A phenylalanine projects from a helix of small nuclear ribonucleoprotein E, offering an aromatic surface beside an asparagine and an arginine. This patch, with an extended segment near the target's N terminus and several strand residues, forms the site for a 92-residue minibinder.

Target sequence: MSGRQQRVMIQPINVIFRHLQQQTRVSLWLYDNVEYRLEGKIIGFDEFMNVTLADAEEVHMNAQKDRKPLGRLLLKGDNITLIQPAM

Starting binder: GPTLNPKSYVESDETPEEILNNIQGYIKMVEEKKEEYTERLINMLISAIKDQIKQVYLNIPESEEAKKAKKELLKRLKELKKEYKELKKKNQ

Here is the predicted structure of the unmutated complex.
Amino acid sequence: MSGRQQRVMIQPINVIFRHLQQQTRVSLWLYDNVEYRLEGKIIGFDEFMNVTLADAEEVHMNAQKDRKPLGRLLLKGDNITLIQPAM
Amino acid sequence: GPTLNPKSYVESDETPEEILNNIQGYIKMVEEKKEEYTERLINMLISAIKDQIKQVYLNIPESEEAKKAKKELLKRLKELKKEYKELKKKNQ
């Protein structure tokens, strides 16, 4: 990693595509709700950038609240502000 | 900060080589699943992969080898779109 130059820029759909291909668990920030984030594995998406998550959980920013298992769900793309690896 | 606006960009921690490997995987995934995709989804994916090809080659020193490799990837995308249109004609 030494000698790295300018980083490559990527568009959001390619971020989704990468996580789908790599089967990584992600954390999704919501546009109209800052009280919790959704975690899950991306297993599908469509042309509107709606995303299907498997093994999804509601993860509260208040750490005293338990994570809420949600199973599989569809999240509308216009509600997603940010996608990052879960960890 | 980063958003899901299709015109926005985020920085990748991956090297250009890793990103090129991702691009090959994206193309293969689209080739394998194109029958399941709508035309709007295929067009969006091809456009996004094309943009990723352009972005990664901005970070690769120009050479005749790099120009040829970039052209081959773009050619594969053209062929993929043509194959999709042929597939949809047969399924109609």

Every structure here is modelled, and every effect on binding is a computed judgment of the interface, not a measurement.

In the starting design, the binder's N-terminal loop pairs its backbone with target Val8 and Ile10, while binder Leu4 rests among target Pro12, Met49, Ile80 and Ile83. Two binder helices flank target Phe17. Each step alters the current lead, the best design so far, and is judged against it.

Step 1, Thr3→Pro, is predicted to strengthen binding. The threonine in the binder's loop has no lasting partner, whereas proline lies against target Tyr31 and Asp78. Its ring probably adds packing surface while restraining the backbone next to binder Leu4. The change is kept.

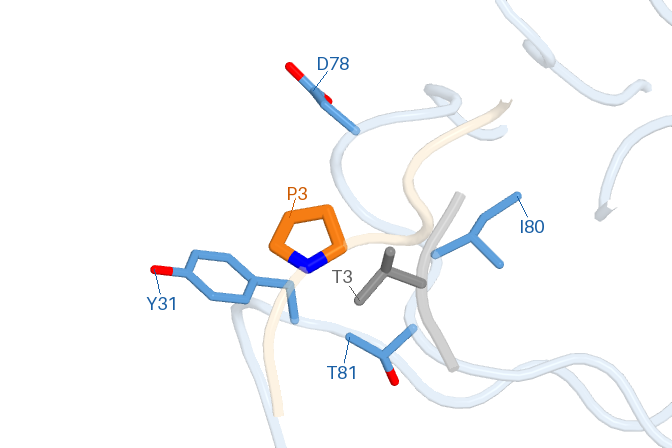
Thr3→Pro near target Tyr31, Asp78, Ile80 and Thr81, with the old binder laid onto the new pose, the old side chain gray, the new one orange and target residues blue. The close-ups each come from a single predicted structure, whose polar contacts are dashed; the description keeps to bonds found in a majority of the models.

Step 2 makes Asn22→Asp, which is predicted to weaken binding greatly. The asparagine, in the binder's first helix, only grazes target Arg18, Gln21 and Gln22. With aspartate, the binder cannot be placed reliably, so contacts offer no explanation. The change is dropped.

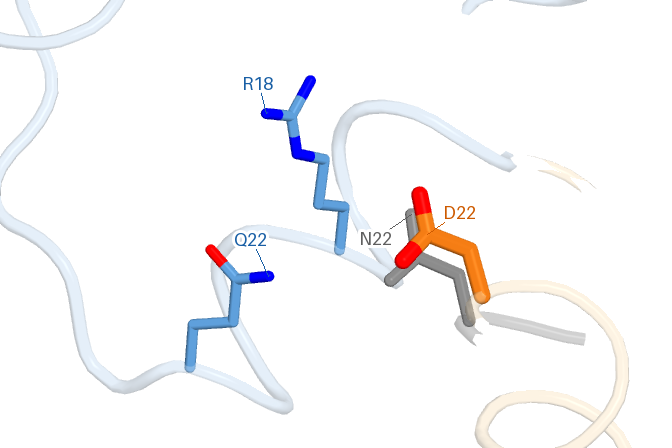
Asn22→Asp beside target Arg18 and Gln22.

In step 3, Lys7→His leaves predicted binding about the same. The loop lysine merely brushes target Gln11, and histidine finds no regular partner, so there appears to be little to lose here. The current lead stands.

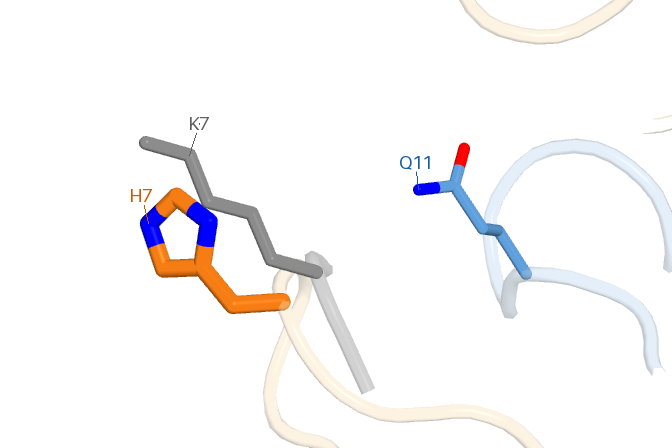
Lys7→His with target Gln11.

Val10→Ile, in step 4, has no clear effect on predicted binding. Both residues form a main-chain hydrogen bond with target Ile10, and the larger isoleucine also reaches target Val15. The backbone pairing, which either β-branched residue suits, probably matters more than the extra carbon. Valine stays.

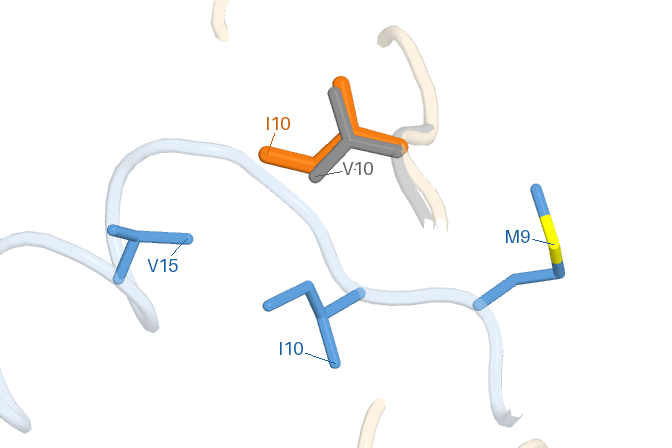
Binder Val10→Ile with target Met9, Ile10 and Val15.

With Asn59→Ser in step 5, predicted binding is essentially unchanged. In the current lead, this second-helix asparagine hydrogen-bonds to the backbone of target Gln6 and touches target Val8. The shorter serine scarcely reaches either, suggesting that these contacts are dispensable. The change is not adopted.

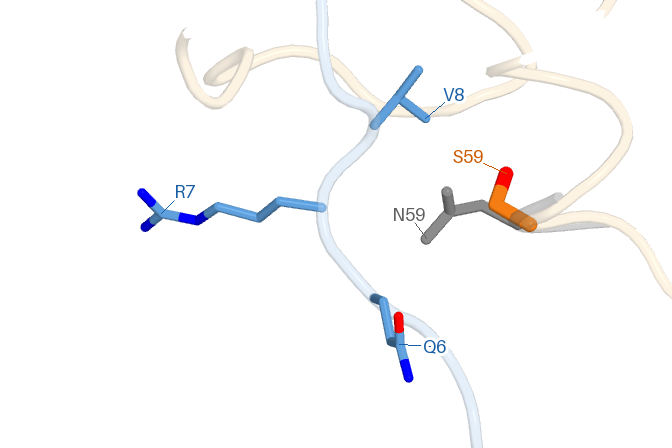
Asn59→Ser near target Gln6, Arg7 and Val8.

Step 6, Glu11→Ile, is predicted to weaken binding. The loop glutamate lies against target Arg7 and Met9, and the variant has no dependable modelled placement. Losing a negative charge near arginine might matter in this particular design, but the cause is uncertain. Glutamate remains.

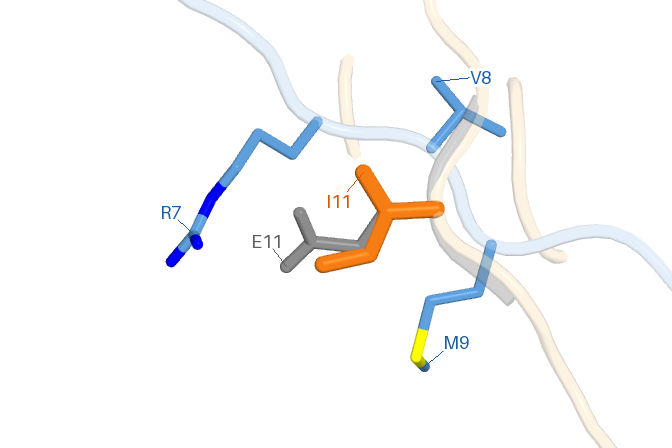
Glu11→Ile alongside target Arg7, Val8 and Met9.

Step 7 brings Glu14→Asp, and the prediction is weaker binding. The binder's loop glutamate forms a salt bridge with target Arg18. Aspartate keeps the charge but is one methylene shorter, so reach may be the problem, although the new complex is too uncertain to confirm it. The change is discarded.

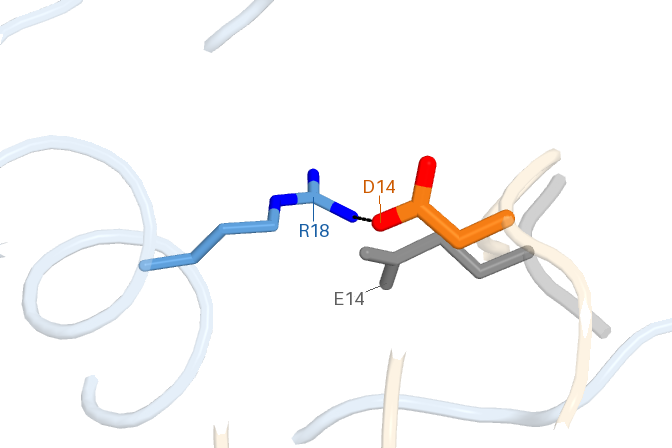
Glu14→Asp beside target Arg18.

In step 8, Tyr26→Lys is predicted to strengthen binding. The first-helix tyrosine rests on target Phe17, Arg18 and Gln21. Lysine still lies along the first two and adds hydrogen bonds to the side chain and backbone of target Asn14. Its long hydrocarbon stem and amino tip seem to suit a patch where nonpolar surface adjoins hydrogen-bond acceptors. Nearby, binder Asn22 gains a hydrogen bond to target Gln22. Lys26 joins the current lead.

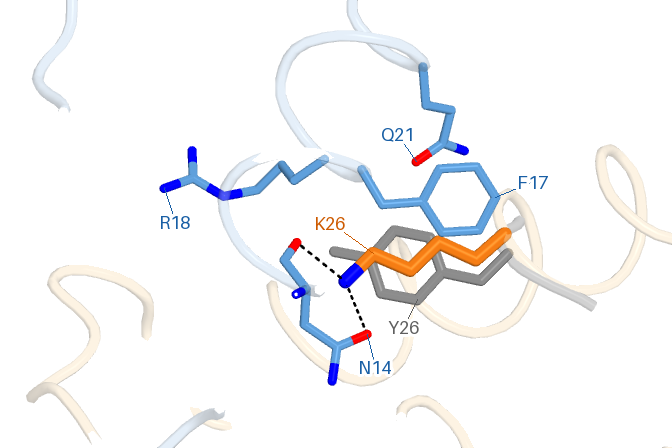
Tyr26→Lys among target Asn14, Phe17, Arg18 and Gln21.

Step 9 combines Pro2→Ile + Lys26→Asn, a pair predicted to weaken binding sharply. Binder Asn26 still touches target Phe17 but loses target Asn14 and Arg18. In the loop, binder Pro2 only skims the target, while Ile2 meets target Val15 and pairs its backbone with target Ile83. Meanwhile binder Pro3 loses its packing, and binder Leu4 its backbone bond to target Ile80. Either change could be responsible, and neither is kept.

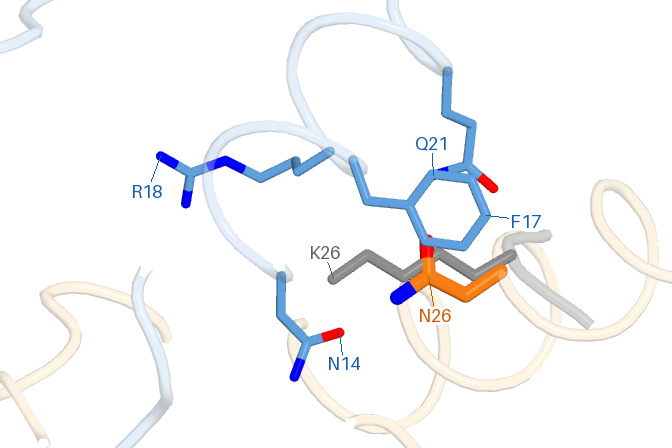
Lys26→Asn with target Asn14, Phe17, Arg18 and Gln21.

Step 10 repeats Glu11→Ile, and predicted binding holds about level. Isoleucine preserves the packing against target Arg7 and Met9 while giving up the glutamate's salt bridge to that arginine. The charge therefore looks inessential in a binder carrying Lys26, though the contacts do not show why step 6 differs. The current lead retains glutamate.

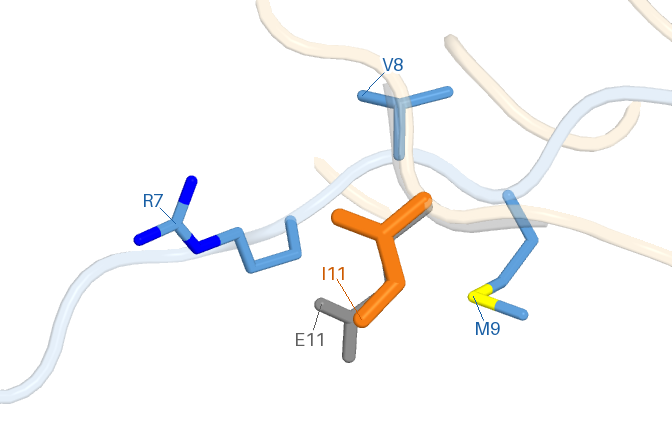
Glu11→Ile near target Arg7, Val8 and Met9.

Gln52→Glu, in step 11, is predicted to strengthen binding. Both side chains sit on the second helix against target Ile10 and Asn14, so the local contacts do not explain the gain. Elsewhere, binder Leu4 picks up target Met49 and binder Asn22 picks up target Arg18. The added negative charge may complement this arginine-bearing stretch of the target. Glu52 is carried forward.

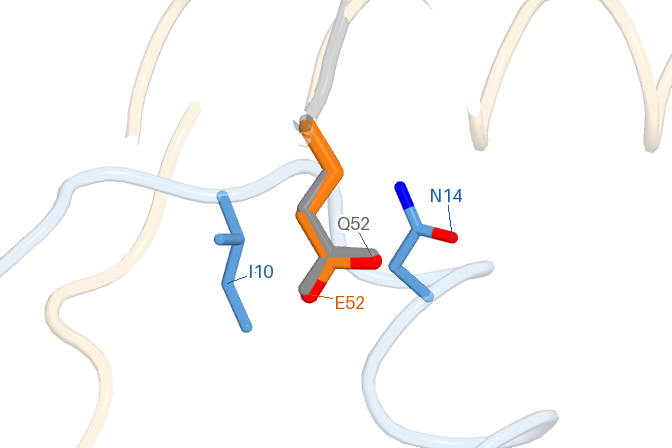
Gln52→Glu beside target Ile10 and Asn14.

Step 12 makes Pro3→Val, which is predicted to weaken binding. Valine gives up proline's contacts with target Tyr31 and Asp78 and only brushes target Pro12 and Thr81. Binder Leu4 also loses its backbone bond to target Ile80. Since valine is nonpolar too, proline's shape and rigidity seem to be what count. Proline stays.

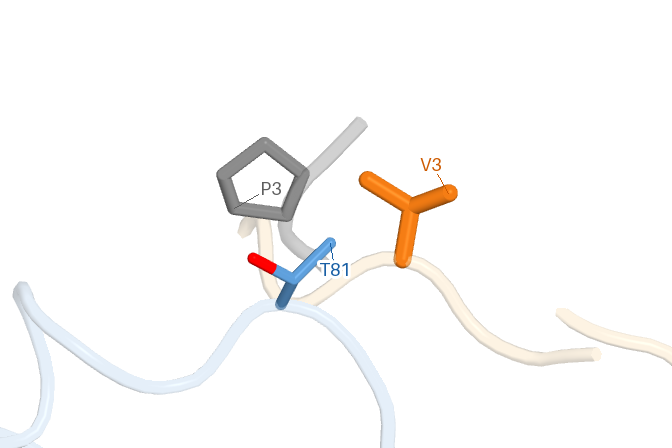
Pro3→Val near target Thr81, with the old binder laid onto the new pose.

With Val56→Met in step 13, predicted binding weakens greatly. The second-helix valine sits against target Val8, which methionine hardly touches despite its greater length. A compact, branched side chain probably fits this spot better than a long, flexible one. The change is rejected.

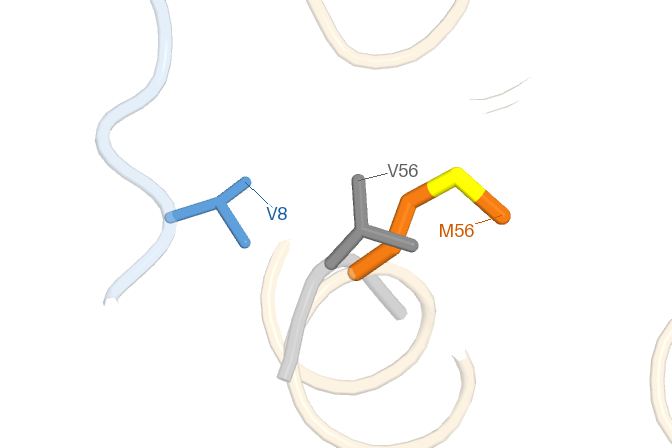
Val56→Met with target Val8.

Step 14, Ala48→Asn, is predicted to weaken binding severely. The second-helix alanine hydrogen-bonds through its backbone to target Asn14. Asparagine loses that bond and makes only glancing contact with target Gln11, Ile13 and Asn14, and the salt bridge from binder Asp13 to target Arg18 also disappears. The added bulk may keep the helix from approaching closely. Alanine is retained.

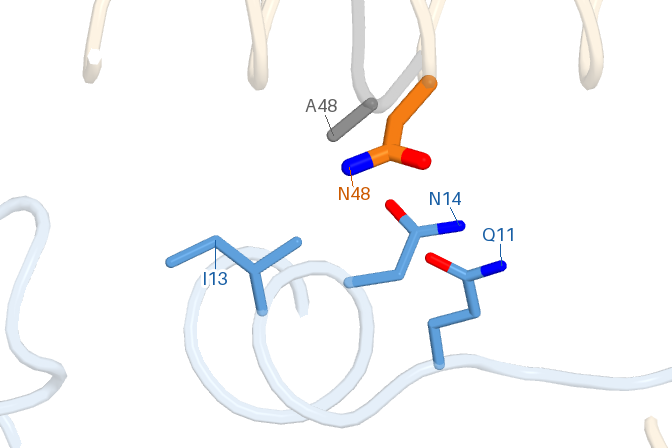
Ala48→Asn near target Gln11, Ile13 and Asn14.

In step 15, Asn22→Asp + Leu58→Lys is predicted to strengthen binding. Binder Asp22 keeps the asparagine's hydrogen bond to target Gln22 and its packing against target Arg18, and adds a salt bridge to that arginine. Binder position 58, on the second helix, has no persistent target contact with either side chain. The salt bridge is a tempting explanation, but Asn22→Asp alone fares badly in step 2. The difference could lie in Lys58 or in the Lys26 and Glu52 acquired since, so neither new change earns sole credit. Both are kept.

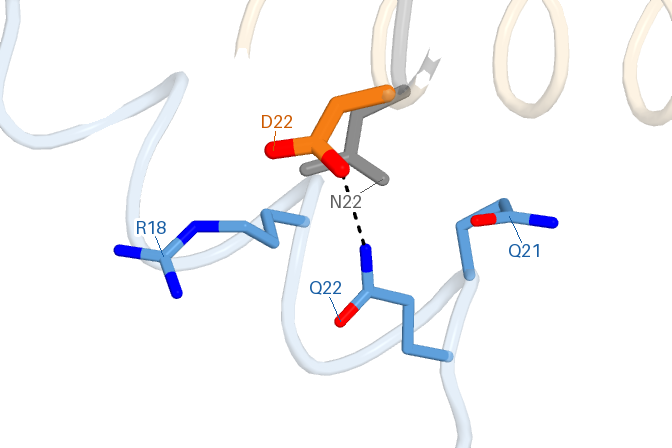
Asn22→Asp with target Arg18, Gln21 and Gln22.

Lys26→Gln, in step 16, is predicted to weaken binding. Glutamine retains target Phe17 and a hydrogen bond to target Asn14, but loses the bond to that residue's backbone and the packing against target Arg18 and Gln21. The binder shifts, and its Pro3 leaves target Tyr31 and Asp78. A shorter, neutral donor apparently cannot replace lysine, which stays.

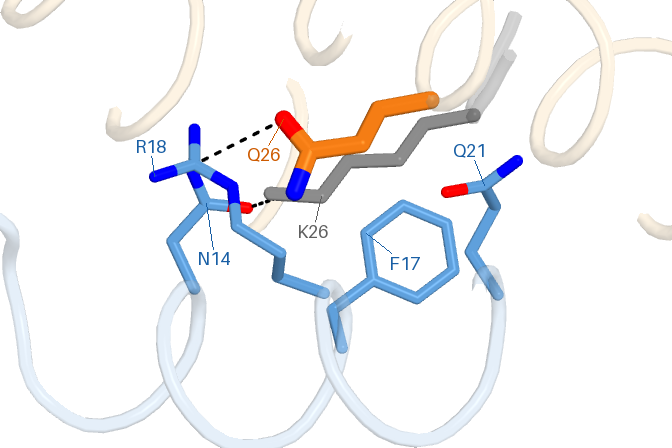
Lys26→Gln among target Asn14, Phe17, Arg18 and Gln21.

The best design overall is the one from step 15, carrying Thr3→Pro + Asn22→Asp + Tyr26→Lys + Gln52→Glu + Leu58→Lys. It is predicted to bind far more strongly than the starting design, and its interface is modelled with confidence.

Final binder: GPPLNPKSYVESDETPEEILNDIQGKIKMVEEKKEEYTERLINMLISAIKDEIKQVYKNIPESEEAKKAKKELLKRLKELKKEYKELKKKNQ

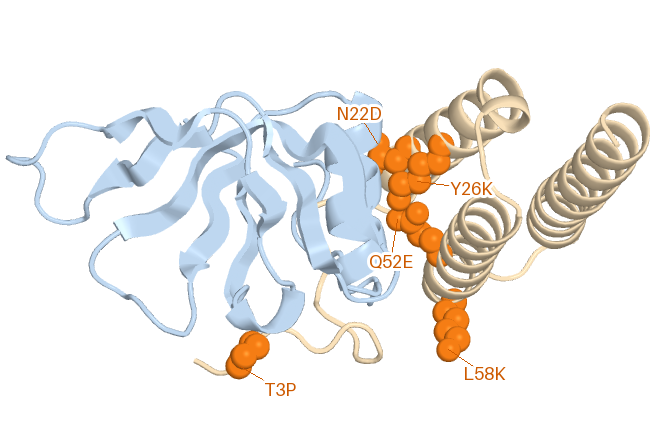
The whole final complex, with the target pale blue, the binder pale orange and side chains that differ from the start as orange spheres.

For this target, the predictions favor a binder loop anchored by a rigid proline at position 3, against target Tyr31 and Asp78. Beside it, binder Leu4, never varied here, occupies the nonpolar patch around target Ile80. Binder positions 10 and 12 supply backbone pairing, with valine or isoleucine serving about equally at 10.

Around the target helix, they favor lysine at binder position 26, long enough to lie across target Phe17 and hydrogen-bond to target Asn14. Acidic side chains at binder positions 13, 14 and 22 surround target Arg18, with glutamate preferred to aspartate at 14, and aspartate at 22 supported only alongside the other retained changes. The binder's second helix does best with a small alanine at 48, glutamate at 52 and a compact valine at 56, while its Leu45 and Ile49 cover target Phe17. The choices to avoid, on these predictions, are valine at binder position 3, a shorter neutral side chain at 26, and added bulk at 48 or 56.